Student: The target is a bacterial DUF951 domain-containing protein: MPKPPLDIRVGDIVQMRKPHPCGGDTWEVVRIGAEIGIRCQTCKRKVLLLRSDFERRVKRIVERASLSGDHPSGG

The starting binder is an antibody Fv, with its heavy chain (HC) and light chain (LC) each numbered sequentially: VH: EVKLEESGGGLVQPGGSLKLSCAASGFTSDFYVDSWVRQTPDKRLELVAATTGYYGYIYYPDSVKGRFTISRDRAKNTLYLQMSSLKSEDTAMYYCTREEADEGSILAYWGQGTLVTVSA VL: DIVMTQSQKFMSTSVGDRVTVTCKASQNVGNFAAWYQQKPGQSPKGLIYSSSTRYSGVPDRFIGSGSGTDFTLTISNVQSGDLAEYFCQQHYSYPTTFGAGTKLELK

A model of the two together, with the target as the first chain:
């Protein structure tokens, strides 16, 4: 049975299974869609991943985005 | 200033191989995805490979998986598509594309295309 | 795979008119739909992404709308230079997929 898609939103703070080479392991989601864009909270590097690769690498959502400023998801 | 330029298309027999190149110039971001998108003679557009800039994550649709390989030479700023076991249905114009994401916008670039014809 | 359906293959219009091109996704894609313009002998050019956001340099007479499964591209005050083929695309999940296109012609 396939897993339901991960509910991810712009502004979410996520922990990735592997730390960034700078030593940081939390990232802000800055873009969603077929690709997921994340920004390291330590060094501010931005990375664009395919959605499937992001879903394999994310450990958990550590902080949910506020209700204001999000782009609504239709899916 | 930024440019994508494809090359390597041509006429090839079924079962043959061909390697496409896409030279990228003027780009400075790691926050992007590169793709090969083909347009068949009936004008349909379809994705045949994609890879991200920083980690190089790769996608292939089932129609080409195992036959096509996307790769990059970072020193030459060149994206490749190695095609093998070519079939007549692979006949298409092959476009190299890059989408760069800025925090509030997307920038999309397409090359001019290179024609691949698979015919006996 | 998500199928993007453009039910109209051809549409006729006149300079100065308003025309609406439609696209339907086979499942909910949120607002992750895009529109491309292709003139004969040219590569596709992005017009709209994320349902309603214009790419830089695209005139404001190109108006994207919709969410979920139903999407439209409206061209107000049609110019002769707008005679082209228009493709929708979903960019919600891989593989990203395109509609079959709608060709806009002058009457």
């Amino acid at each position: 049975m396939p897993k339901p898609p991960l509910d991810i939103r712009v502004g979410d703070i996520v922990q990735m299974r592997k730390p960034h080479p700078c030593g940081g392991d939390t990232w802000e989601v800055v873009r969603i869609g077929a690709e997921i864009g994340i920004r390291c909270q330590t060094c501010k590097r931005k990375v664009l991943l395919l959605r499937s690769d992001f879903e394999r690498r994310v450990k958990r959502i550590v902080e949910r985005a506020s209700l204001s400023g999000d782009h609504p998801s239709g899916g | 200033e930024v440019k994508l330029e494809e090359s390597g298309g041509g006429l090839v027999q079924p079962g043959g191989s061909l390697k496409l190149s896409c030279a990228a110039s003027g780009f400075t971001s790691d926050f992007y995805v590169d793709s090969w998108v083909r347009q068949t003679p009936d004008k349909r557009l379809e994705l045949v490979a994609a890879t991200t800039g920083y980690y190089g994550y790769i996608y292939y649709p089932d129609s080409v998986k195992g036959r096509f390989t996307i790769s990059r030479d970072r020193a030459k700023n060149t994206l490749y598509l190695q095609m093998s076991s070519l079939k007549s249905e692979d006949t298409a114009m092959y476009y190299c594309t890059r989408e760069e994401a800025d925090e509030g916008s997307i920038l999309a670039y397409w090359g001019q295309g290179t024609l691949v014809t698979v015919s006996a | 795979d998500i199928v993007m359906t453009q039910s109209q293959k051809f549409m006729s219009t006149s300079v100065g008119d308003r025309v609406t091109v439609t696209c339907k996704a086979s499942q909910n894609v949120g607002n992750f739909a895009a529109w491309y313009q292709q003139k004969p002998g040219q590569s596709p050019k992005g017009l709209i992404y994320s349902s309603s956001t214009r790419y830089s340099g695209v005139p404001d007479r190109f108006i994207g709308s919709g969410s979920g499964t139903d999407f439209t591209l409206t061209i107000s005050n049609v110019q002769s230079g707008d005679l082209a083929e228009y493709f929708c695309q979903q960019h919600y999940s891989y593989p990203t997929t395109f509609g079959a296109g709608t060709k806009l012609e002058l009457k």

Where do they meet?

Tutor: The HC loops lie across the target strand from Arg45 to Leu50 and reach helix residues Asp53 and Arg57. HC CDR3 faces target Arg31, while the LC meets the target's Ile32 to Glu35 stretch and Arg51. All the structures and binding outcomes here are computed, not measured.

Student: Does the HC Tyr59Arg candidate hold onto the target as well as the starting design?

Tutor: No, it is predicted to hold on less well. HC Tyr59, in CDR2, only grazes target Leu50, and arginine finds no lasting contact. A positive charge may be a poor neighbour for that leucine on an already arginine-rich surface. The starting Fv remains the working design.

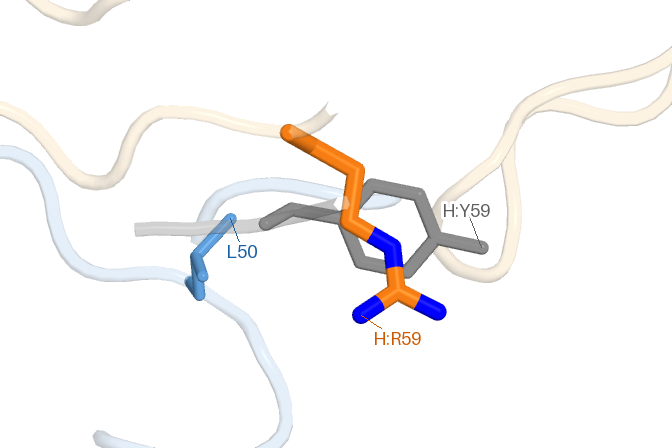
HC Tyr59Arg beside target Leu50, with the old side chain gray, the new one orange and target residues blue. Only one of the repeated predictions is pictured each time, with dashes for its possible hydrogen bonds; some don't hold up in repeat predictions, and the text doesn't count them.

Student: Does LC Tyr94Leu make the binder stick better?

Tutor: No, predicted binding stays roughly where it was. This CDR3 tyrosine rests against target Ala34, Glu35 and Leu50 and hydrogen-bonds to Glu35. Leucine keeps only Ala34 and Leu50. Elsewhere, LC Phe32 picks up target Arg51, while HC Tyr57 leaves target Leu49 and HC Asp102 loses its salt bridge to target Lys46. The nonpolar contacts may be enough here, but the tyrosine stays.

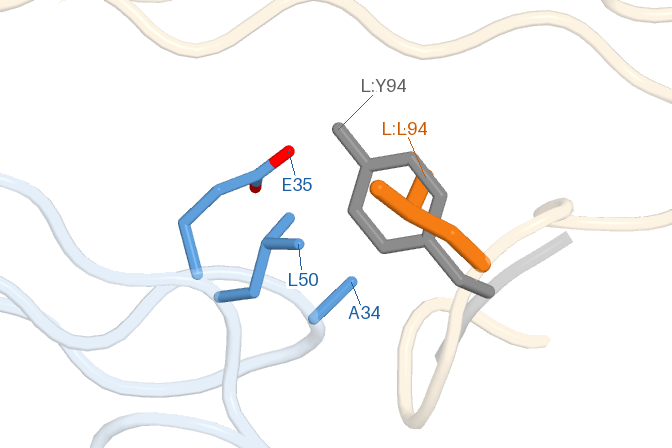
LC Tyr94Leu with target Ala34, Glu35 and Leu50.

Student: How's binding affected by LC Tyr92Trp?

Tutor: It isn't, really, in the prediction. LC Tyr92, also in CDR3, uses its backbone to hydrogen-bond to target Arg51 and to the backbone of target Ala34. Tryptophan preserves both bonds and leans against Arg51. That extra contact brings no clear gain, so the working design is unchanged.

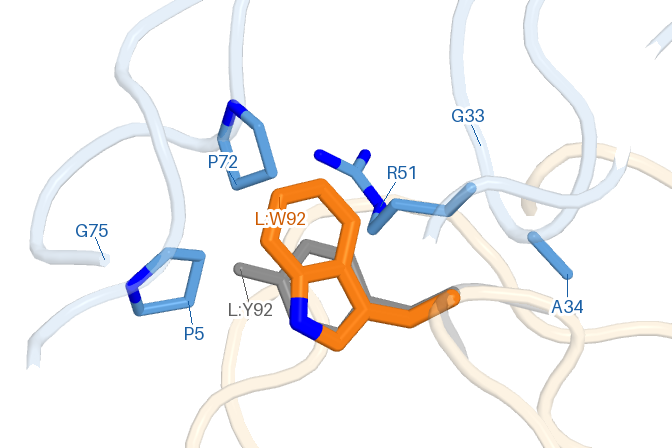
LC Tyr92Trp with nearby target residues, including Gly33, Ala34 and Arg51.

Student: Is LC Tyr92Asp predicted to be affinity-enhancing, affinity-reducing or affinity-neutral?

Tutor: Affinity-reducing in the prediction, and by a large margin. Tyrosine's backbone bonds to target Ala34 and Arg51 give way to a complex that cannot be placed reliably, so there are no new contacts to interpret. Aspartate might look like a partner for Arg51, but a short, charged side chain may be costly to bury where a ring sat. The substitution is dropped.

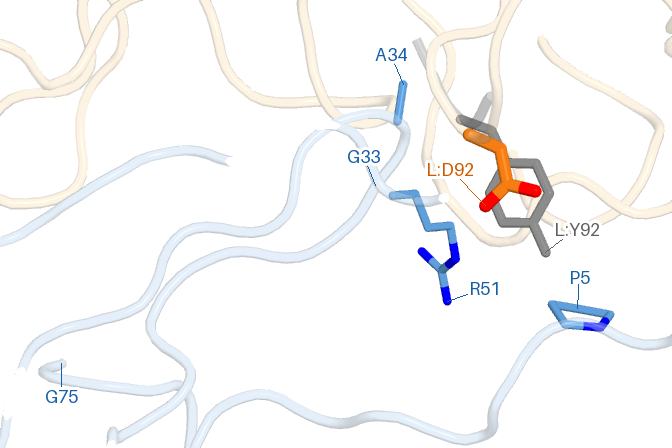
LC Tyr92Asp with target Pro5, Gly33, Ala34, Arg51 and Gly75.

Student: Would LC Tyr92Thr be expected to bind less well than the working design?

Tutor: Yes, weaker binding is predicted. The backbone bond to target Arg51 survives, but the one to target Ala34 is lost, and a new salt bridge from HC Glu103 to target Lys46 does not make up the difference. Perhaps a small, beta-branched residue supports this loop less well than a larger one. Tyrosine is retained.

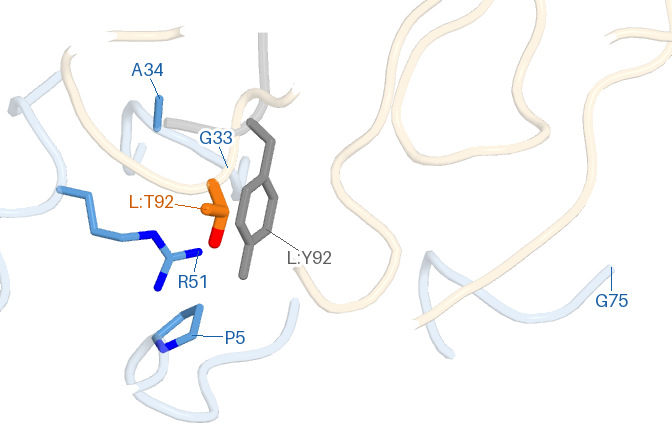
LC Tyr92Thr among target residues including Gly33, Ala34 and Arg51.

Student: How would you classify HC Phe31Val: enhancing, reducing or neutral?

Tutor: It is predicted to reduce affinity. The CDR1 phenylalanine spreads over target Gly37, Lys46, Val47 and Leu48. Valine reaches only Lys46 and Leu48, and the HC Asp102 salt bridge to Lys46 also goes. Valine is hydrophobic too, but probably too small to cover this patch, so phenylalanine stays.

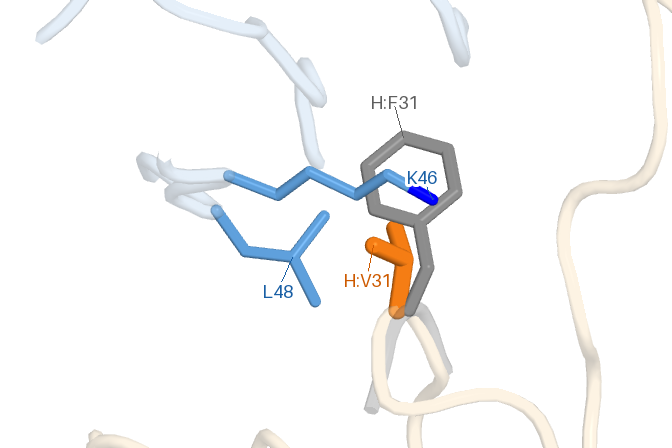
HC Phe31Val with target Lys46 and Leu48, the old binder overlaid on the new pose.

Student: Does HC Glu99Leu still hold onto the target as well as before?

Tutor: Yes, and it is predicted to hold even better. HC Glu99, in CDR3, sits close to target Glu35, putting two negative charges together. Leucine is uncharged and merely brushes target Arg31, so the gain probably comes from relieving repulsion more than from new packing. This candidate becomes the working design.

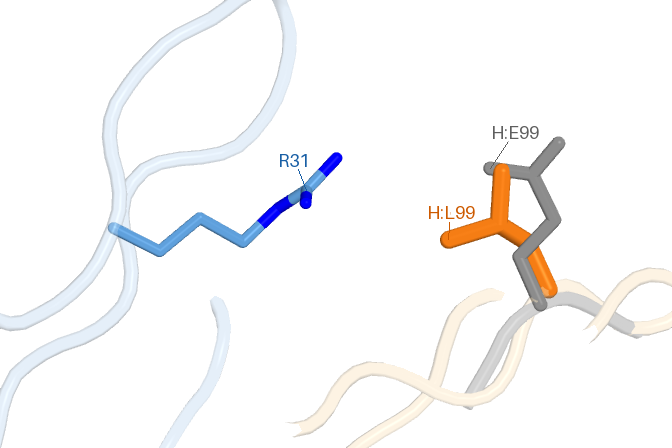
HC Glu99Leu near target Arg31.

Student: Does LC Phe32His make that design stick better?

Tutor: No, computed binding is about level. In CDR1, either ring lies against target Ile32 and Gly33. LC His91 also gains contact with target Ala34 and Glu35, including a hydrogen bond to Glu35, without a net benefit. A flat ring seems sufficient here even when it is more polar. The working design keeps phenylalanine.

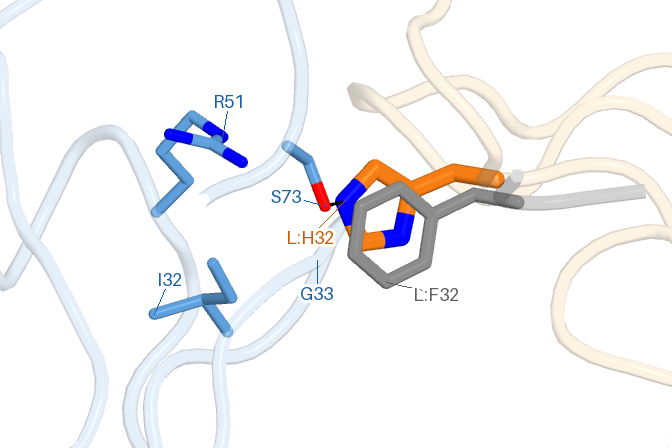
LC Phe32His with target Ile32, Gly33, Arg51 and Ser73.

Student: How's binding affected by LC His91Ala?

Tutor: Hardly at all, by the prediction. This CDR3 residue makes a backbone-to-backbone hydrogen bond with target Ala34, and alanine makes it too. That plausibly explains why the ring can go at no evident cost. With nothing gained, histidine remains.

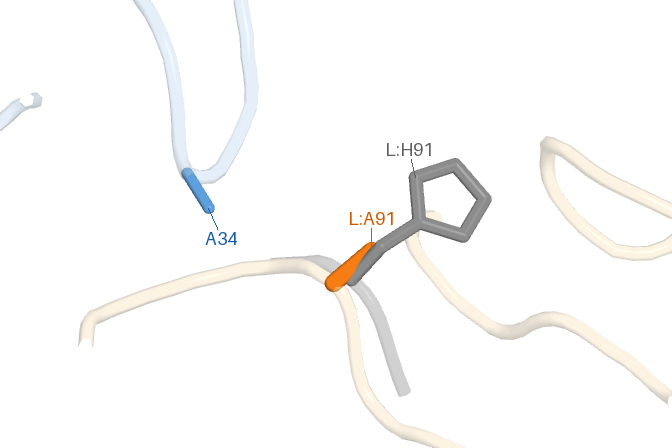
LC His91Ala beside target Ala34.

Student: Which category fits LC Gly30Tyr: enhancing, reducing or neutral?

Tutor: Its predicted effect on affinity is neutral. Neither glycine nor tyrosine at this CDR1 position keeps a steady hold on the target, though a salt bridge appears elsewhere, between HC Glu103 and target Lys46. The added ring seems to have nothing to settle against, and it is not carried forward.

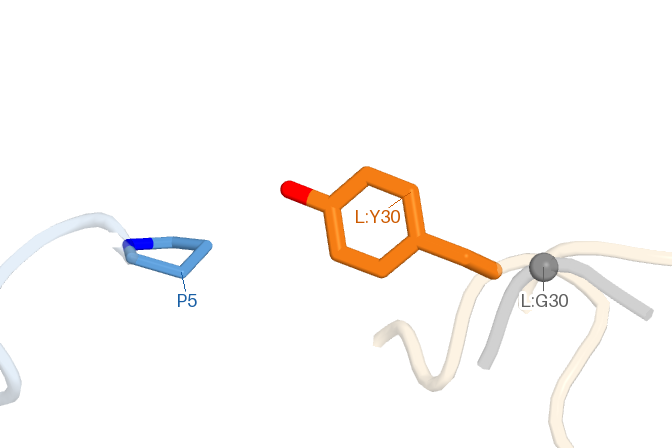
LC Gly30Tyr with target Pro5.

Student: Would HC Ile106Glu be expected to bind less well than the working design?

Tutor: No, better binding is predicted. The CDR3 isoleucine lies against target Arg31, whereas glutamate forms a salt bridge with it. LC His91 also gains contact with target Ala34 and Glu35 and a hydrogen bond to Glu35. Those same gains accompany LC Phe32His without benefit, so the charge pairing is the likelier cause. HC Glu106 joins HC Leu99 in the working design.

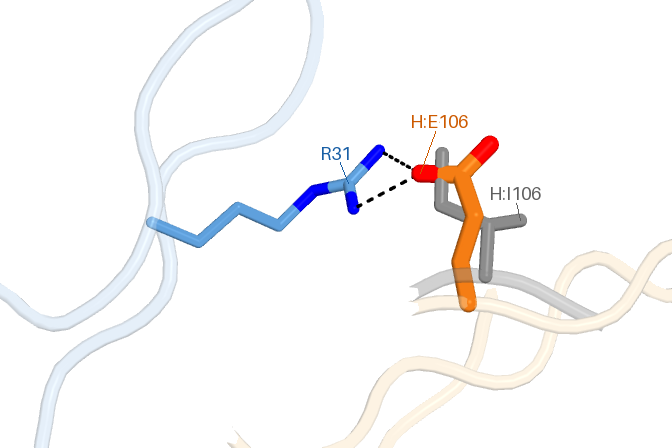
HC Ile106Glu beside target Arg31.

Student: Would you classify LC Tyr92Leu as enhancing, reducing or neutral?

Tutor: Neutral, as modelled. Leucine keeps both backbone bonds, to target Ala34 and Arg51, although LC His91 no longer presses against target Glu35. Tyrosine, tryptophan and leucine all serve here, while threonine and aspartate fall short. That suggests a need for nonpolar bulk, aromatic or otherwise. The working design is unchanged.

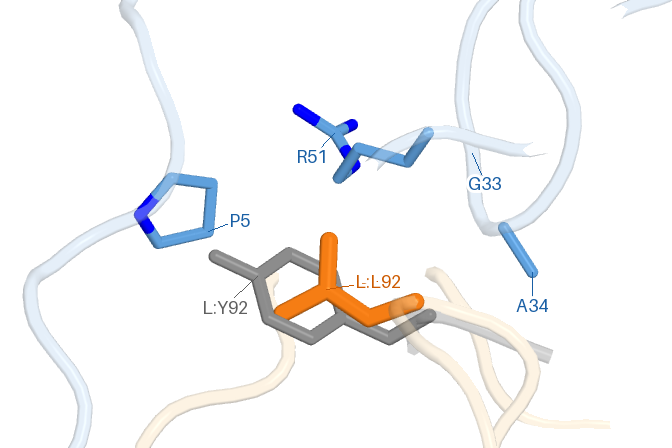
LC Tyr92Leu with target Pro5, Gly33, Ala34 and Arg51.

Student: Does HC Tyr54Asp hold on as well as the working design?

Tutor: Yes, it is expected to hold about as well. In the working design, this CDR2 tyrosine hydrogen-bonds to target His20 and rests on target Arg45 and Val47. Aspartate only skims target Lys46. HC Asp30 also loses a salt bridge to target Arg45, HC Phe31 trades target Gly37 for Val30, and HC Thr52 leaves target Leu50, while HC Tyr57 gains target Leu48. The contacts do not readily explain why so much change costs so little. Tyrosine is kept.

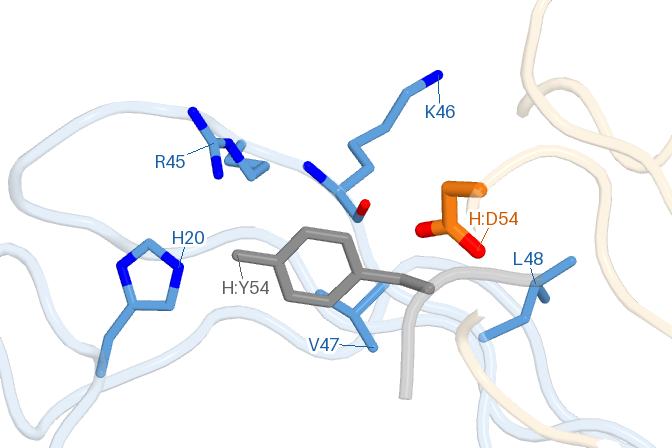
HC Tyr54Asp with target His20, Arg45, Lys46, Val47 and Leu48.

Student: Does HC Tyr59Phe make the binder stick better?

Tutor: No, predicted binding barely moves. Phenylalanine grazes target Leu50 just as tyrosine does. Taken with the arginine candidate, this suggests that an uncharged ring suits the spot and the hydroxyl matters little. The substitution is not adopted.

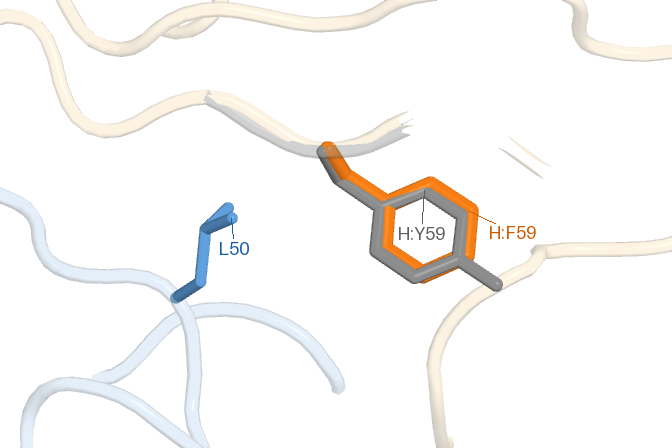
HC Tyr59Phe near target Leu50.

Student: How's binding affected by HC Tyr32Lys?

Tutor: Negatively, according to the prediction. Both side chains at this CDR1 position make only slight contact with target Leu48, so the contacts do not explain the drop. Tyrosine may help shape the loop carrying HC Phe31, or lysine may be unwelcome near a positively charged surface. The working design keeps tyrosine.

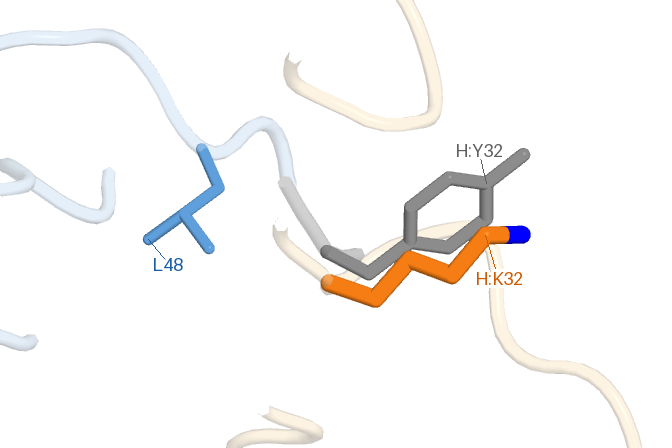
HC Tyr32Lys near target Leu48.

Student: Which design comes out best overall?

Tutor: The one carrying HC Glu99Leu/Ile106Glu: VH: EVKLEESGGGLVQPGGSLKLSCAASGFTSDFYVDSWVRQTPDKRLELVAATTGYYGYIYYPDSVKGRFTISRDRAKNTLYLQMSSLKSEDTAMYYCTRLEADEGSELAYWGQGTLVTVSA VL: DIVMTQSQKFMSTSVGDRVTVTCKASQNVGNFAAWYQQKPGQSPKGLIYSSSTRYSGVPDRFIGSGSGTDFTLTISNVQSGDLAEYFCQQHYSYPTTFGAGTKLELK

It is predicted to bind far better than the starting Fv, with moderate confidence in the modelled interface.

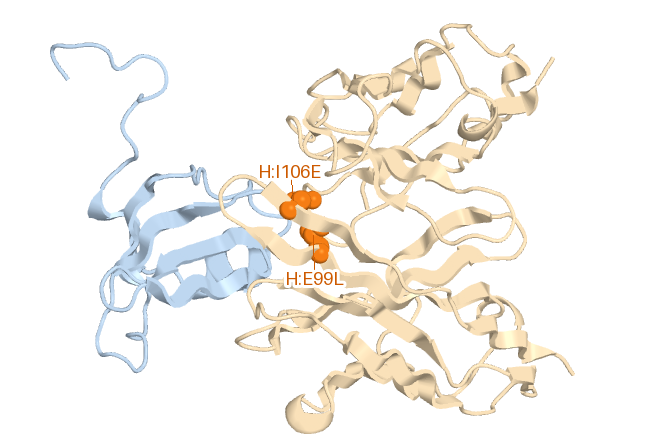
The whole final complex, with the target pale blue, the binder pale orange and the side chains that differ from the start as orange spheres.

Student: So what does this target want from a binder?

Tutor: The predictions favor matching its charges in HC CDR3: an uncharged residue such as leucine at HC 99, near target Glu35, and glutamate at HC 106 to pair with target Arg31. HC Asp30 and Asp102 add salt bridges to target Arg45 and Lys46, though neither is substituted directly.

They also favor a broad ring at HC 31 over the target's Lys46 to Leu48 stretch, with HC Thr52, Tyr55 and Tyr57 covering more of that strand. On the LC, the backbone at 91 and 92 holds target Ala34, and a bulky, largely nonpolar side chain is preferred at 92. LC 30, 32, 91 and 94 and HC 54 each tolerate the substitution tried, without gain.

The changes to avoid, on these predictions, are an acid at HC 99, shrinking HC Phe31, replacing HC Tyr32 or Tyr59 with a positive residue, and putting a small polar residue at LC 92, especially aspartate.